Shaping a minibinder against a glutamine amidotransferase-like protein

The starting design is a 70-residue minibinder that lays its strands alongside those of its target, a type 1 glutamine amidotransferase-like domain-containing protein from Bacillales.

Target sequence: MERNDSTFVLAQAMKLSGFDEIIKEYHRDSKNIVYGGYSAGICILGPTLRGIHLVDDPDQKPYGEQHQTIWEGLNILNYAIAPHYKSDHKESEDMDKAVEYMIDNKILFRALRDGEVIIIE

Starting binder: QFNREKGEYGAPPLPPGETERRVSVDEARKILEKRLKENPNAKILVVAKDEKGKKLIEELNKLIEKLKSQ

Predicted complex (target, then binder):
């Protein structure tokens, strides 16, 4: 069930719960944390969710219509992550469209294929 | 600027002394276990998409706890 969660739904859930601020605090203040997202959570680490709206529906309002779509990422990374780029995953075709959008709009990104990780140290 | 083979657009500015690598989970485990054993206080960010990467992150956090308890 969780493997079908929308990035935009996750962003709203994190904002409403305050988890977005907790994660930013850990990243800012940590001495030595191996921190990482997985599944939908890695797309929110960058500066923006723009581009991902071609993969996930930005207009889902599971917590009420009064909650505006959150387009800003957590800004933990200074680039976006494009998971499943050019893979056999069901989201790969939509992710290709997201990548073209990012190129056209000069959004920095890194692809992350299955079985890969990014290490920043 | 766009490298379709690597799936990259742009080179992000990194703070001085920081590096970025995109590697397999198996290679990452090898690199990071060595790094953490050499310096249990290293500050490392790992970004992963799949279950193998998730398990690696869990293993590394357990390793950190072990090294700091000695």

The binder's first strand pairs with target F109 and A111, and its second runs along target V117 to E121. Its third slots between target Y35 and the I118 to I120 stretch, ending in a loop near target P83. All structures and binding changes here are computed predictions, not measurements. Each trial alters the parent sequence, meaning the best design so far, and swaps carry forward only where stated. Residues belong to the binder unless labelled as the target's.

1. The G10→P and A42→V variant is predicted to bind about as strongly as the parent sequence. Proline, which has no backbone NH, loses the loop's hydrogen bond to target R110, while V42 gains a backbone bond to target N32. The changes may offset each other.

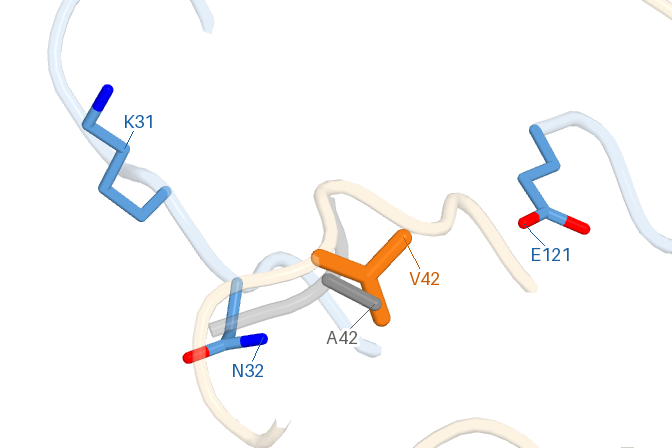
A42→V near target K31, N32 and E121, with the old side chain gray, the new one orange and target residues blue. In every panel, a dashed line is a polar contact in that particular model; the description keeps to bonds found in a majority of the models.

2. With R4→P and K49→P, the result is a tighter predicted binder. P4 gives up a salt bridge to target E100, but removes a positive charge near target K86 and gains a backbone bond to target R113. P49 touches less than lysine did, yet stays against target P83 and L112 and bonds backbone to backbone with target S39. Proline may usefully stiffen these loops. Both swaps carry forward.

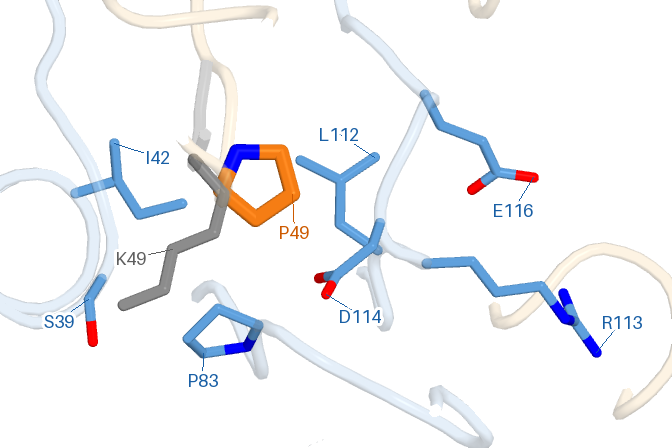
K49→P beside target S39, P83 and L112.

3. Per the model, R21→W and A28→F probably impair recognition severely. Both rings, on the second strand and first helix, rest against target I119, while V25 and L32 lose their target contacts. The added bulk may displace the helix.

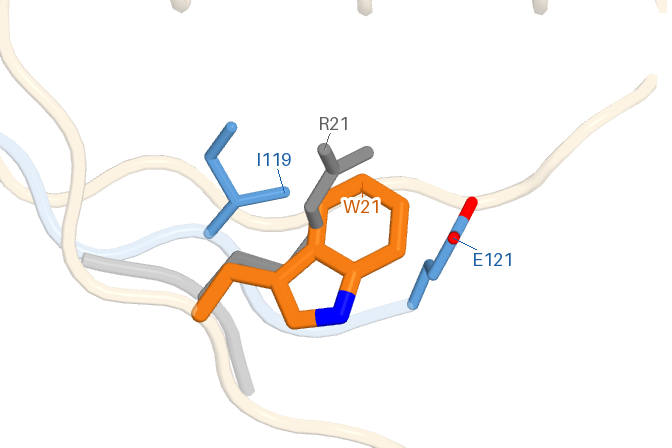
R21→W beside target I119 and E121.

4. V23→T and L32→V likely leave predicted complex formation unaffected. Threonine, shaped much like valine, preserves strand pairing with target V117, and both new side chains still reach target I119.

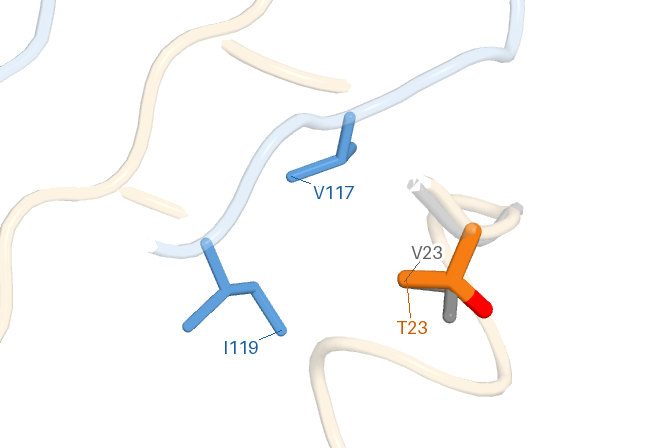
V23→T beside target V117 and I119.

5. After R22→I, L45→I, P49→S and K54→E, the modelled interaction is about as strong as before. I22 loses the salt bridge to target E116, and E54 largely leaves target Y38. New hydrogen bonds may compensate, linking the I45 backbone to target I33 and S49 to target H84 and D114.

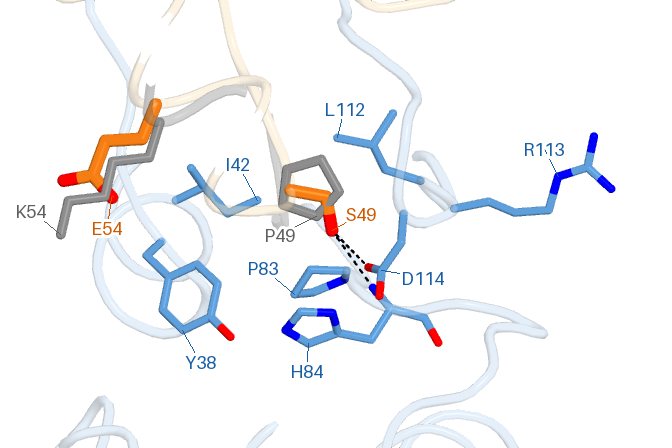
P49→S and K54→E with target Y38, H84 and D114.

6. The E8→S, R22→I, V25→I and P49→E variant is expected to bind less strongly than the parent sequence. E49 hydrogen-bonds to target S39 and H84, but P4, Y9 and G10 lose backbone bonds to the target. Placing a carboxylate against hydrophobic target I42 may be costly, though no swap is isolated here.

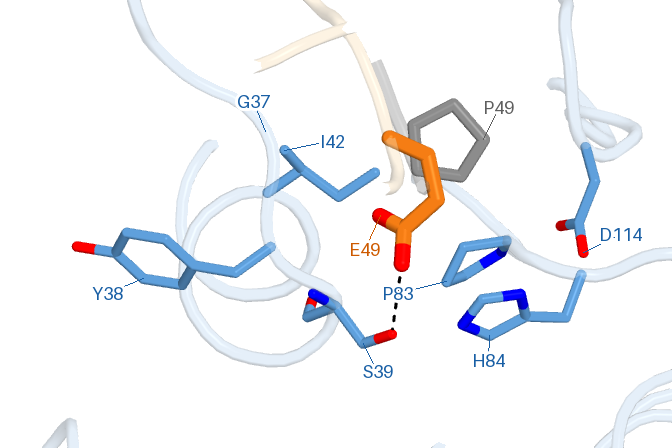
P49→E among target S39, I42 and H84.

7. Combining K6→V, L36→D, V46→I and P49→Y gives a far looser predicted binder. The model cannot place it reliably, so its contacts offer no explanation. In the parent sequence, V46 meets target V34 and P49 meets target P83 and L112, and larger side chains might crowd either site.

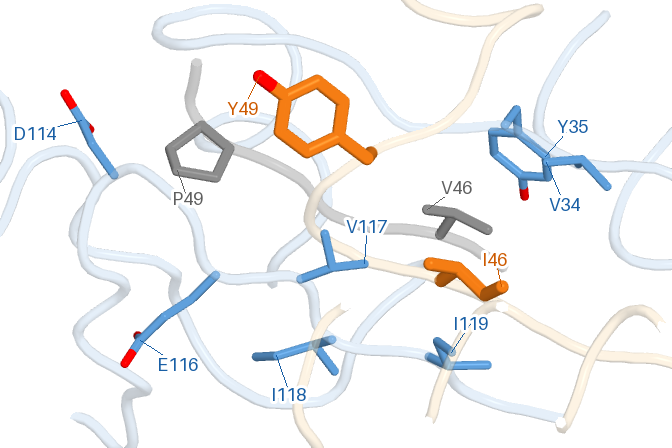
P49→Y and V46→I laid onto the parent sequence's pose, near target V34, D114 and V117.

8. Per the model, Y9→V and L32→F probably impair recognition. Tyrosine spans target I103 and K106 through F109, whereas valine reaches only target F109 and loses the backbone pairing there. On the first helix, F32 shifts from target I119 to target V34. Either change could be responsible.

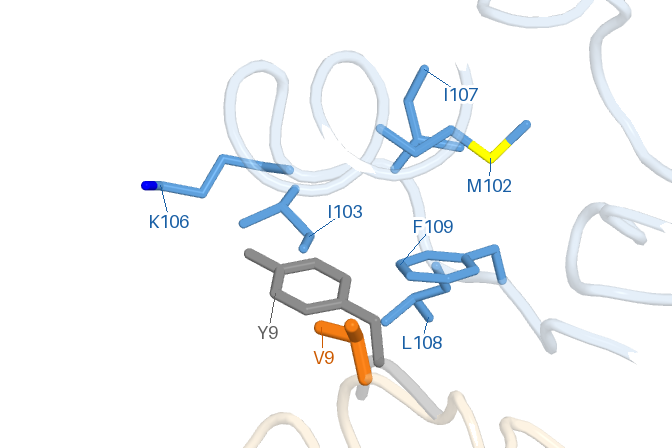
Y9→V beside target I103, K106 and F109.

9. P49→I and N61→E likely make little difference to predicted complex formation. Hydrogen bonds to the backbone of target S39 and V34 disappear, but I49 adds packing against target I42 and H84, perhaps balancing the loss.

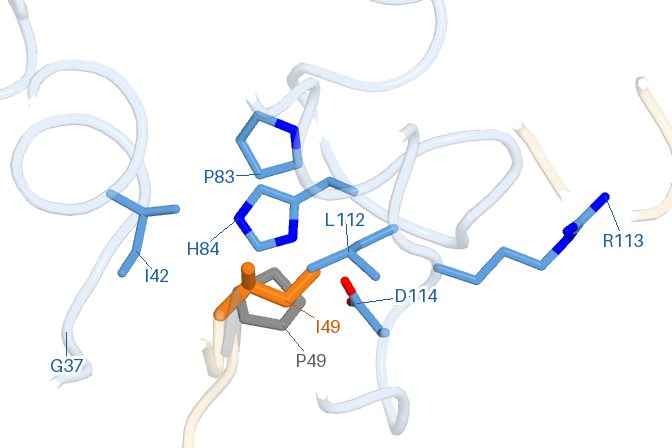
P49→I among target I42, P83, H84 and L112.

10. Due to G7→M and A28→W, the modelled interaction is badly undermined. M7 keeps its strand pairing with target A111 and adds contact with target Y85 and R113. W28 loses alanine's contact with target V117 and finds no stable replacement, again suggesting little room beneath the first helix.

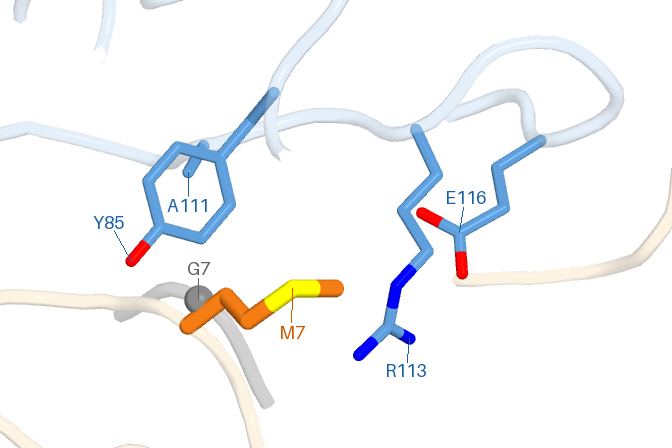
G7→M beside target Y85, A111 and R113.

11. The Y9→R, T19→E, A42→K and K54→E variant seems, in the model, to bind about as strongly as the parent sequence. E19 keeps its backbone pairing with target E121, which K42 now also touches. E54 only grazes target Y38, and R9 sheds tyrosine's broad packing. That tolerance hints that L32→F contributed to the decline in trial 8.

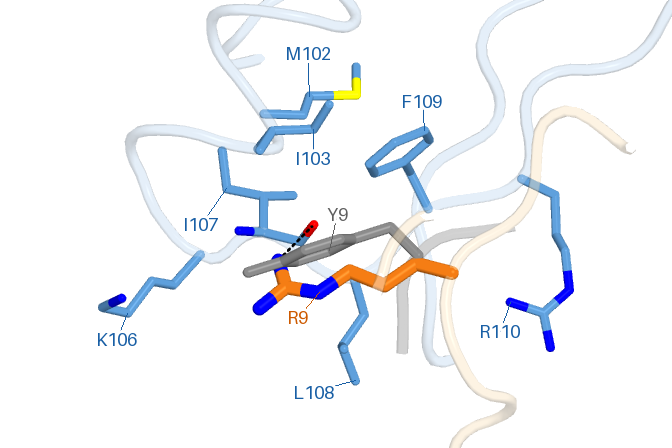
Y9→R near target L108, F109 and R110.

12. With E20→I and N41→D, the predicted binder is about as tight as the parent sequence. On the second strand, I20 trades a hydrogen bond to target Y79 and a salt bridge to target R110 for packing against target R110 and I120. Hydrophobic contact can apparently substitute here. D41 remains peripheral.

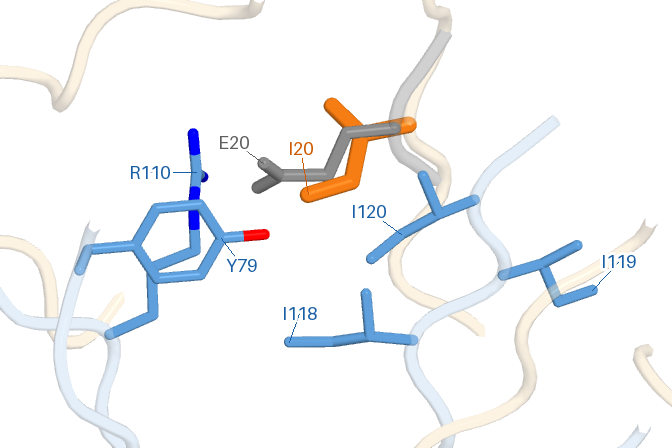
E20→I among target Y79, R110, I118 and I120.

13. Per the model, R21→G, R22→S, V23→M and P49→F probably impair recognition greatly. Flexible glycine, a poor strand former, loses the pairing with target I119. S22 replaces the salt bridge to target E116 with a hydrogen bond, while M23 retains valine's contacts. F49 touches more of the target but loses the backbone bond to target S39. A loosened strand and an oversized ring are both plausible causes.

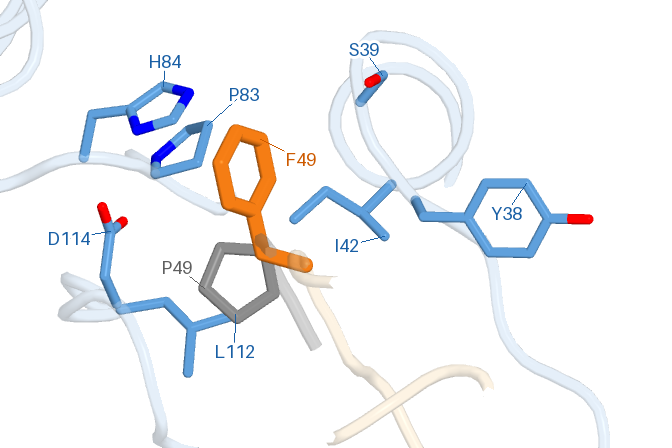
P49→F among target S39, I42, P83 and H84.

14. E8→I, R22→M, L45→M and K54→R likely favor complex formation, according to the prediction. M22 gives up the salt bridge to target E116 but removes a like charge beside target R110, settling against that residue and target L112 and I118. Flexible M45 extends the third strand's hydrophobic contact to target I76. I8 stays against target R110, and R54 leaves target Y38. The methionines offer an explanation, though neither is tested alone. All four swaps carry forward.

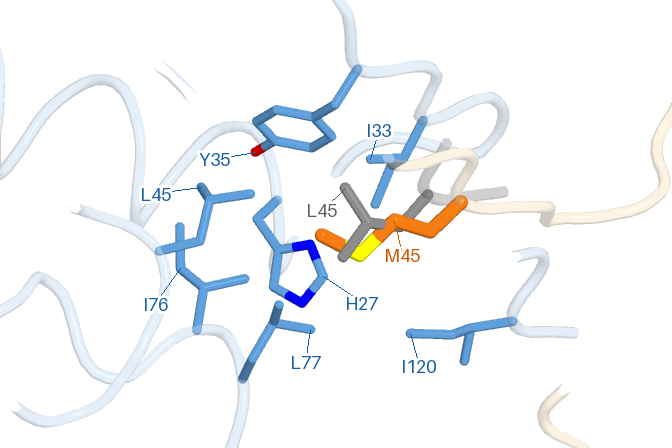
L45→M among target Y35, I76, L77 and I120.

15. Due to E20→D, P40→A, D50→E and I64→L, the computed interaction is sharply undermined. Shorter D20 keeps its polar bonds but loses packing against target Y79, R110 and I118, and P4 and E5 release target R113. The other swapped positions keep their contacts, so reach at position 20 may matter, although the size of the drop is hard to explain.

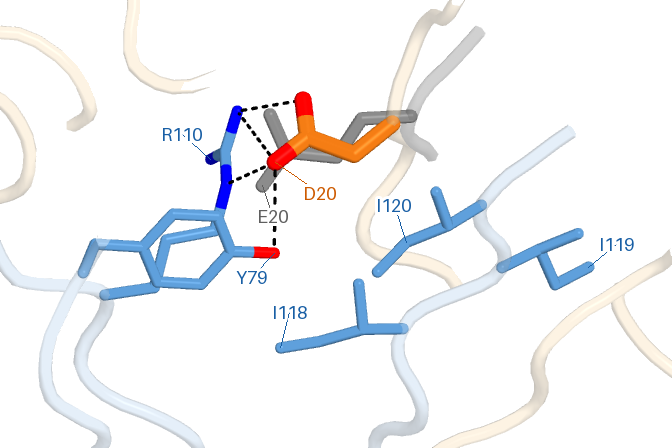
E20→D beside target Y79, R110 and I118.

16. The E18→A and L32→S variant is predicted to bind less strongly than the parent sequence. A18 in the loop scarcely reaches target E121, and small, polar S32 withdraws from target I119. Lost packing is the likely cost.

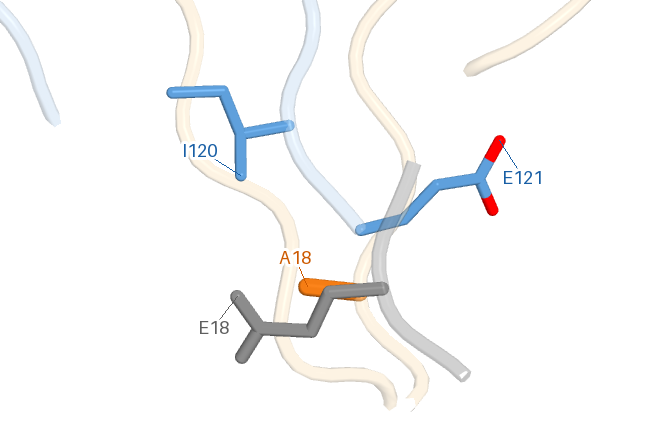
E18→A near target I120 and E121.

17. Pairing A28→I with D50→T yields a much looser predicted binder. T50 removes a negative charge near target D114 but loses the loop's hydrogen bond to target G115. I28 touches target V117 as well as target I119, yet enlarging this alanine once more accompanies a steep decline.

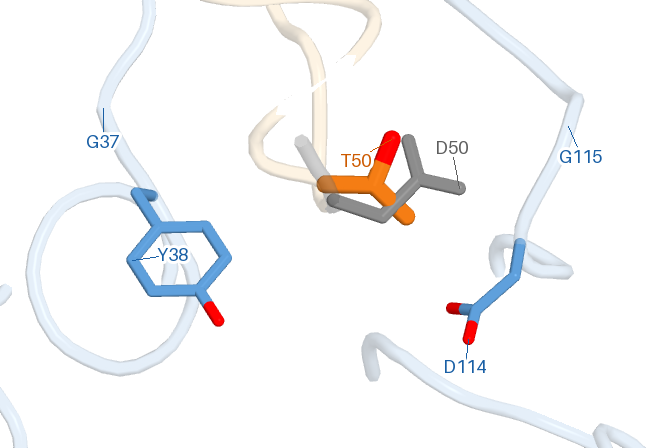
D50→T beside target D114 and G115.

The best design comes from trial 14 and is predicted to bind far better than the start, with a confidently modelled interface. It carries R4→P, E8→I, R22→M, L45→M, K49→P and K54→R.

Final binder: QFNPEKGIYGAPPLPPGETERMVSVDEARKILEKRLKENPNAKIMVVAPDEKGRKLIEELNKLIEKLKSQ

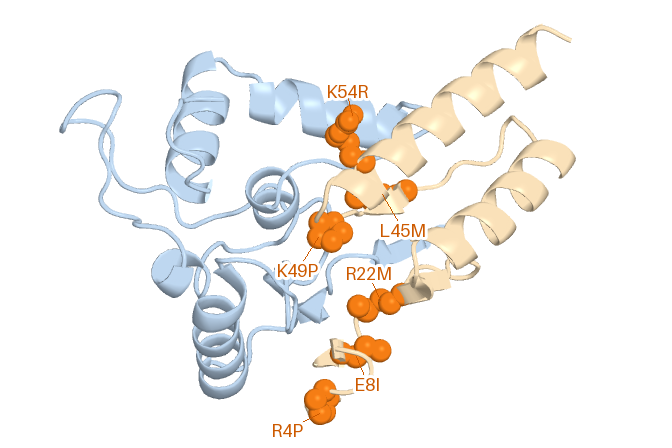
The final complex, with the target pale blue, the binder pale orange and side chains that differ from the start as orange spheres.

The predictions favor a binder built on strand pairing: positions 7 and 9 with target A111 and F109, positions 19, 21 and 23 along the target's last strand, and positions 45 to 47 between that strand and target Y35. On this frame they favor methionines at 22 and 45 for hydrophobic packing and prolines in the loops at 4 and 49, although these gains come in combinations. Position 20 appears to need packing more than charge, accepting glutamate or isoleucine. Facing target I119, alanine suits position 28, and leucine or valine suits 32. Aspartate at 50, bonded to target G115, is worth keeping.

The predictions argue against bulk at 28, aromatic rings or glutamate at 49, glycine at 21, aspartate at 20, and serine or phenylalanine at 32. Each appears alongside other swaps, so the recurring warnings, against enlarging 28 and putting an aromatic ring at 49, deserve the most weight.